Client: The target is 5-formyltetrahydrofolate cyclo-ligase from Paenalcaligenes hominis.

Target sequence: MTNYHDLRQQLLHLRAAQESRDTRRGALLMRGRLFTWLNQYRQHRPEPQQPLHIAAYWALAHEPDLGPLLVQWAEEEAIHVSLPCVVGPDSPLVFKPWHPGQAMKKAAFGVLEPDTPELAPDPEIILVPTLGFTRQGDRLGYGKGYYDRTLADLTARQQTFTTIGLSWAVGDLSQMDYVAAAHDVPLDAVLTDKGWPKPAPL

Starting binder: MDLSDIEKIVKDFMRWLKIILRYLKSKNDDDDDDFEEYVESIYRKIYKAFEEVVKKYKNESGIPASELSDALLESLADIIEELE

Consultant: All structures and binding effects here are computed, and would need experiments to confirm them.

Client: The first candidate has L73F and E84D. Binder L73 rests against target G32 and R33, and E84 forms a salt bridge with target R24.

Consultant: Computed binding goes down, so the start remains the reference. No reliable pose emerges; phenylalanine may be too bulky, or aspartate too short.

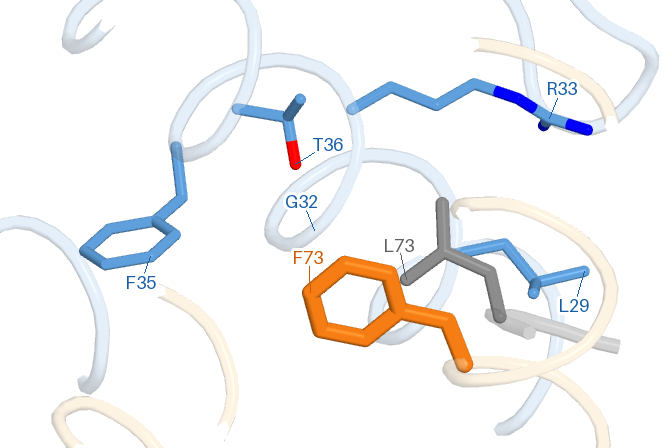
L73F near target G32 and R33, with the old side chain gray, the new orange and target residues blue. Each close-up shows one of several predicted models, with close polar atoms joined by dashes; a bond that most other predictions lack is treated as absent in the text.

Client: What about E74D with E81V? Both glutamates pair with target R25, and E81 also with target R21.

Consultant: This is a poorer predicted binder. Its placement is uncertain, but removing one charge and shortening another side chain could weaken those pairings.

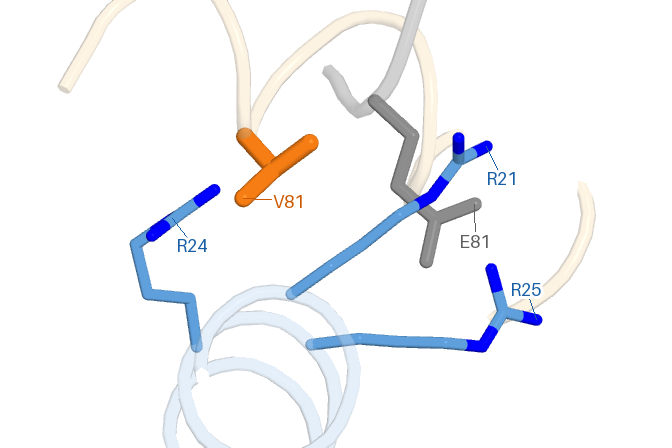
E81V overlaid on the earlier pose, beside target R21, R24 and R25.

Client: And I20E with I79V? Neither isoleucine has a steady target contact.

Consultant: Computed binding goes up sharply, making this the reference. E20, in the binder's first helix, bridges to target R31 and lies against L28 and P68. Binder Y23 gains target P68, while W16 loses its hydrogen bond to target Q72. V79 has no steady contact, so the new charge pair is the likelier cause, though not isolated.

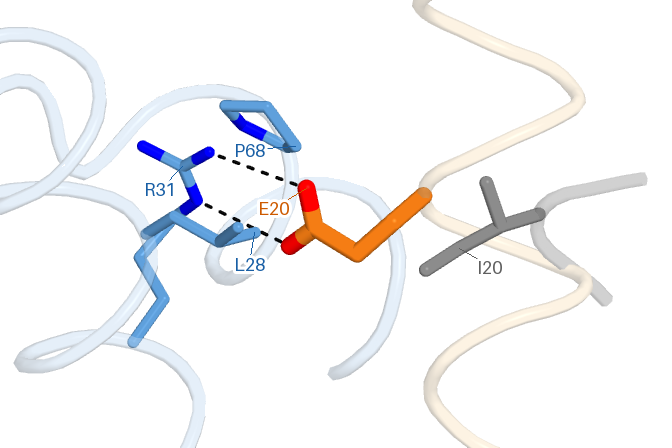
I20E with target L28, R31 and P68.

Client: Next come E20K, D70E and L76F. E20 pairs with target R31, D70 with target R33, and L76 grazes target L28.

Consultant: The set is predicted to be strongly deleterious. E70 keeps its bridge and F76 meets target L28, but K20 disengages and binder Y23 loses target P68. Lysine is probably repelled by target R31.

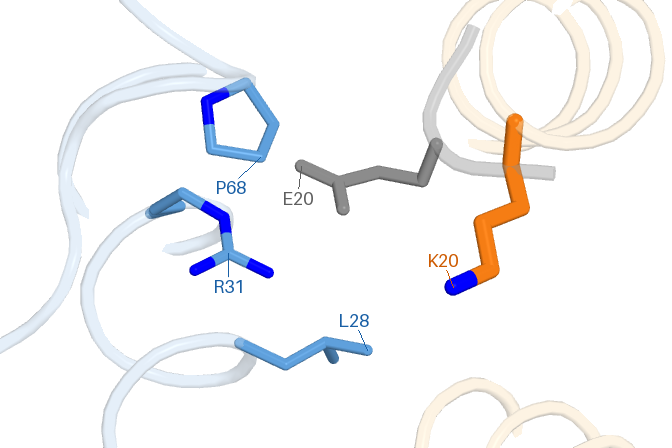
E20K with target L28, R31 and P68.

Client: How about F13N, I19T and E81Y? F13 touches target T36, I19 touches target Q72, and E81 pairs with target R21 and R25.

Consultant: It is expected to be a weaker binder. T19 hydrogen-bonds to target Q72, and Y81 spreads over target R21, R24, R25 and L28, but N13 hardly reaches its partner. The added packing may not repay the lost salt bridges.

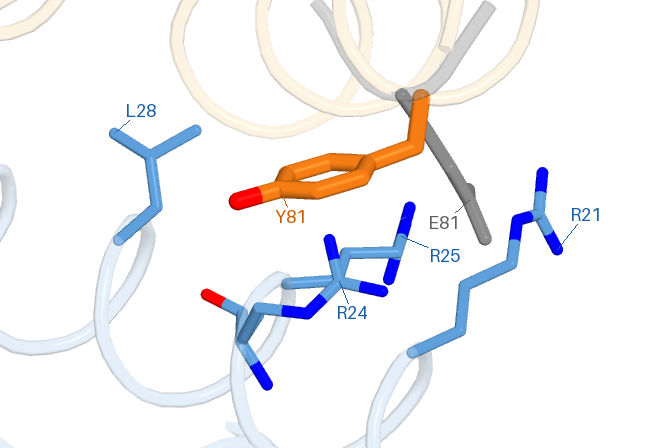
E81Y among target R21, R24, R25 and L28.

Client: What of E20K, A77S and D78Q? E20 bridges to target R31, A77 sits against target R25 and L29, and D78 pairs with that R25.

Consultant: Computed binding goes down steeply, with no dependable pose. Losing two acids that face arginines is a plausible cause.

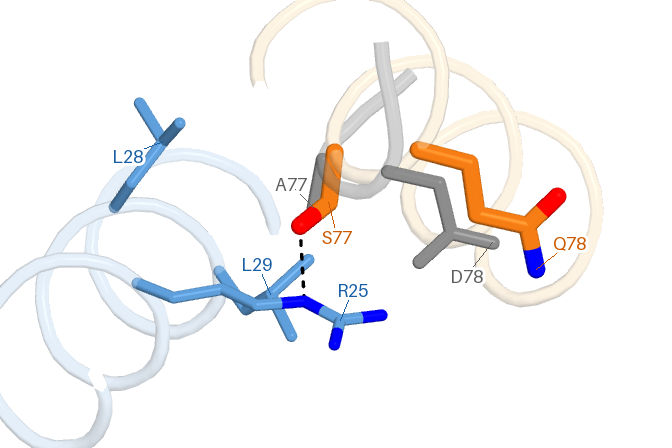
A77S and D78Q near target R25, L28 and L29.

Client: And E20L with E74M? E20 pairs with target R31, and E74 with target R25 and R33.

Consultant: Together they are predicted to be deleterious. L20 only brushes target L28 and P68, and M74 target R25 and L29. These hydrophobic side chains seem to give up salt bridges for little packing.

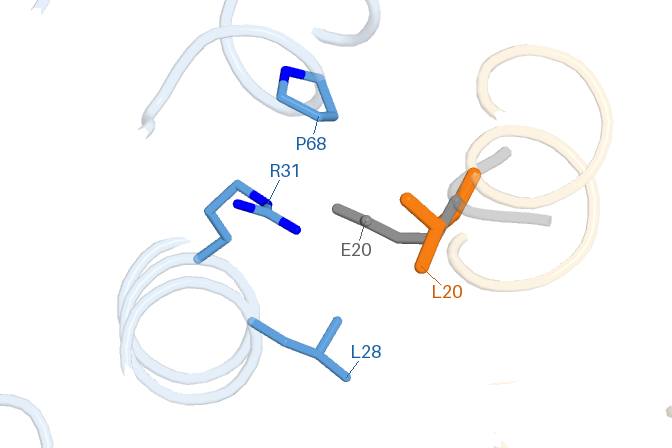
E20L beside target L28, R31 and P68.

Client: Next are I19F, D70E and E74H. I19 touches target Q72, both acids pair with target R33, and E74 also with target R25.

Consultant: This is a better predicted binder and becomes the reference. F19 extends to target E75, E70 adds packing to its bridge, and H74 hydrogen-bonds to target R25 while touching L29. The larger side chains at 19 and 70 may fill the interface better, but no mutation can be credited alone.

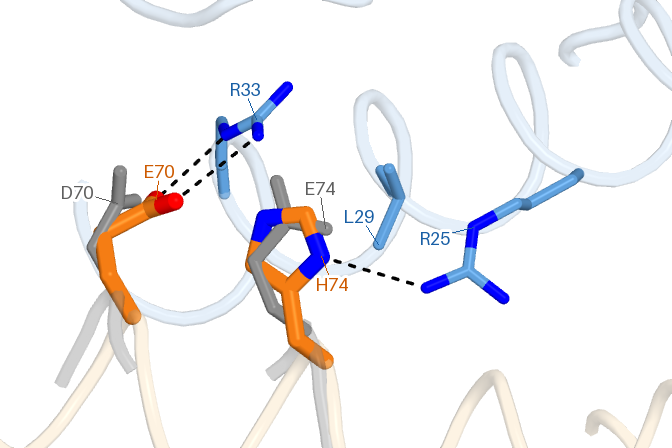
E74H and D70E with target R25, L29 and R33.

Client: What about E70D and H74L, which alter those contacts with target R33, R25 and L29?

Consultant: The pair is predicted to be neutral, so the reference stays. D70 still bridges to target R33 and L74 still touches target L29, suggesting that histidine's hydrogen bond is dispensable.

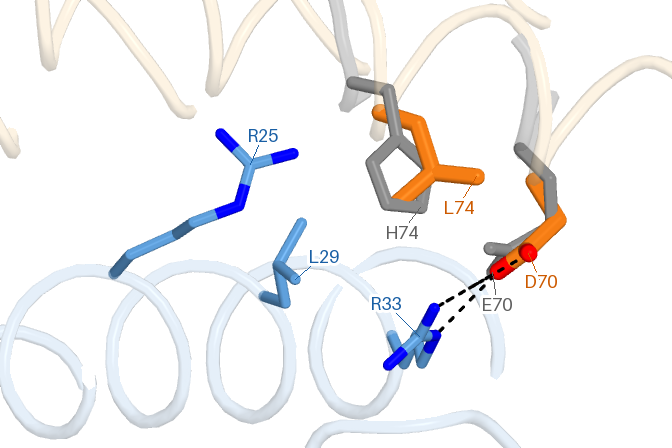
H74L and E70D with target R25, L29 and R33.

Client: And W16V with L83N? W16 covers target L28, R31, G32 and F35, while L83 has no steady partner.

Consultant: Computed binding goes up, and both mutations enter the reference. V16 keeps only target F35, but binder D12, E20 and Y23 gain contacts with target F35, P68 and G67, respectively. Removing the bulky ring may let the first helix settle closer.

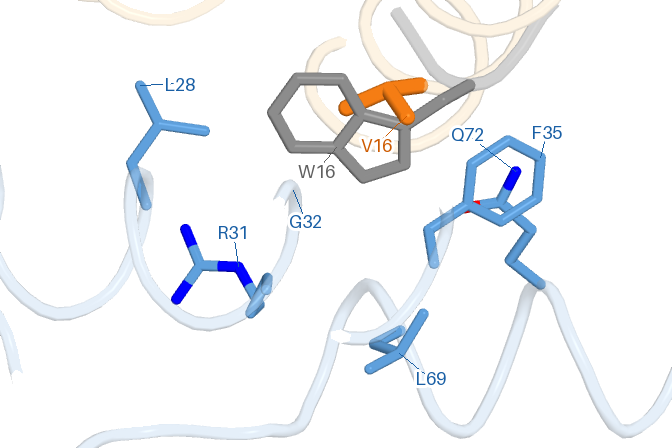
W16V amid target L28, R31, G32 and F35.

Client: How do R22Y, A77M and D78T fare? R22 pairs with target E75; A77 touches target R25, and D78 bridges to it.

Consultant: The candidate is a poorer predicted binder. M77 adds target L28 and L29, but Y22 and T78 disengage, and binder H74 loses its hydrogen bond. The lost charge pairs probably outweigh the extra packing.

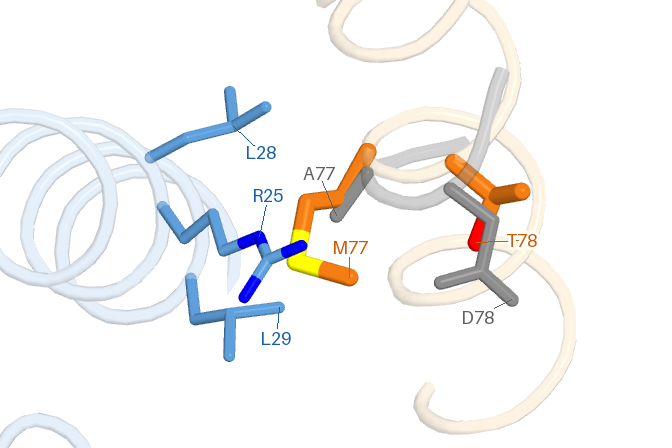
A77M and D78T near target R25, L28 and L29.

Client: What about D5E and E82A? Neither original residue consistently touches the target.

Consultant: Computed binding is essentially unchanged, and the reference stands. The replacements make no lasting contact either, which likely explains it.

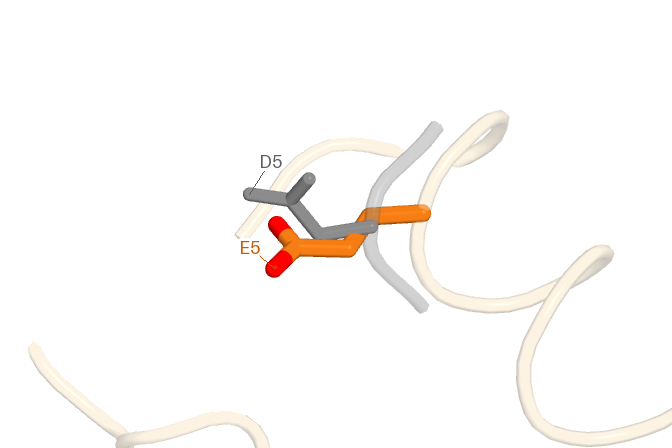
D5E, with no target residue close enough to draw.

Client: And Y23N with E70N? Y23 lies across target G67, P68 and V71, and E70 pairs with target R33.

Consultant: This is expected to be a much weaker binder. N23 just skims target P68, and N70 trades the salt bridge for a hydrogen bond. Other first-helix contacts shift too. Losing the ring's broad surface and losing the charge could both contribute.

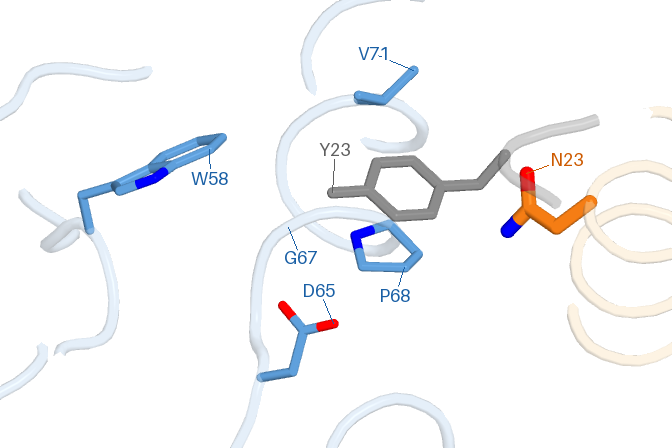
Y23N near target G67, P68 and V71.

Client: Next are D12N and L76A. D12 touches target F35 and hydrogen-bonds to N39, while L76 rests on target L28.

Consultant: They are predicted to be deleterious. N12 scarcely reaches its partners, A76 loses contact, and binder F13 and R22 let go of target T36 and E75. One or both positions may help seat the helices.

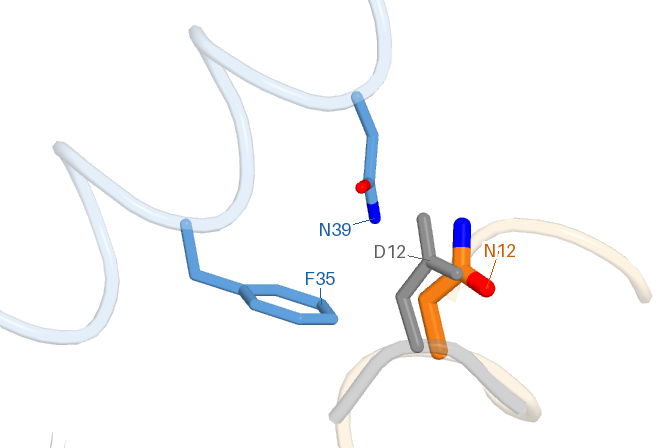
D12N beside target F35 and N39.

Client: What of K8L and Y23W? K8 grazes target Q43, and Y23 covers target G67, P68 and V71.

Consultant: The predicted effect is neutral, so neither is kept. L8 has no steady contact, and W23 holds the same patch while adding target W58. Either aromatic ring appears sufficient.

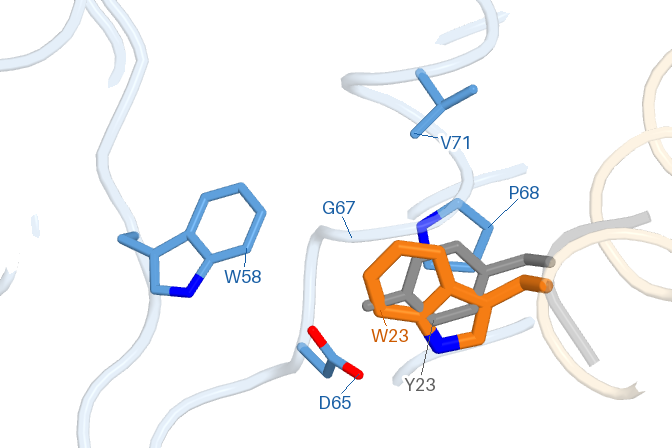
Y23W with target W58, G67, P68 and V71.

Client: And F19L with E20V? F19 touches target V71, Q72 and E75; E20 meets target L28 and P68 and bridges to R31.

Consultant: Computed binding goes down a long way. L19 retains only target Q72, V20 disengages, and binder D12 and Y23 lose contacts. This fits an anchoring role for E20, though it is never mutated alone.

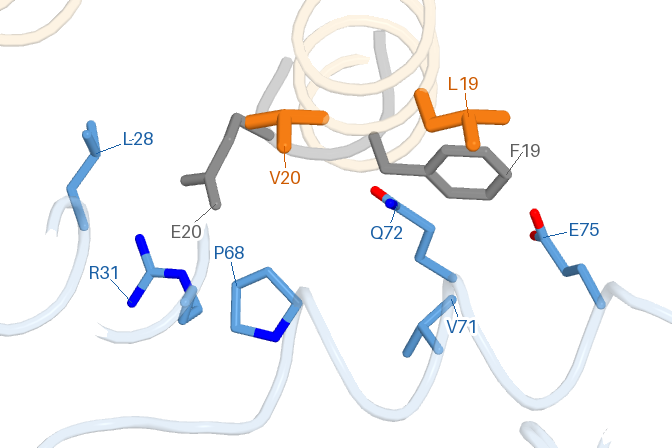
F19L and E20V near target R31, P68, V71, Q72 and E75.

Client: Which design is best overall, and what does this target want?

Consultant: The best carries W16V, I19F, I20E, D70E, E74H, I79V and L83N. It is expected to be a far stronger binder than the start, with a confidently modelled interface.

Final binder: MDLSDIEKIVKDFMRVLKFELRYLKSKNDDDDDDFEEYVESIYRKIYKAFEEVVKKYKNESGIPASELSEALLHSLADVIEENE

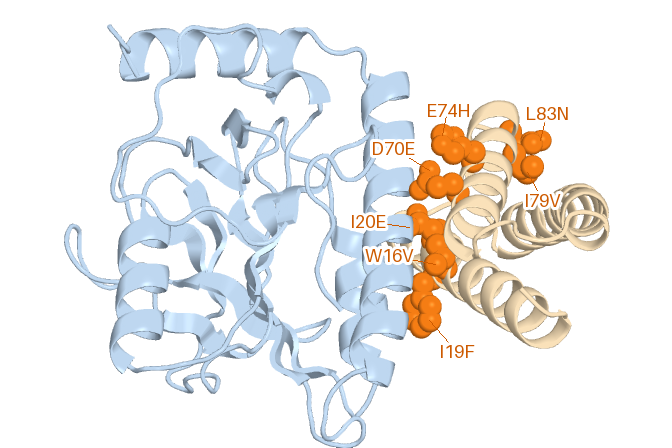
The final complex, with the target pale blue, the binder pale orange and mutated side chains as orange spheres.

Consultant: The predictions favor acids facing the target's arginines: binder E20 at R31, either acid at position 70 for R33, D78 at R25, E81 at R21 and R25, and E84 at R24. On the first helix they favor aromatic rings at 19 and 23, a compact valine at 16, D12 toward target N39, and R22 toward target E75. Binder L73, L76 and I80 supply hydrophobic packing around target L28 and L29.

They disfavor lysine or a hydrophobic residue at binder position 20, shrinking those rings, and generally trading salt bridges for bulk. Since the mutations come in groups, each preference remains an inference.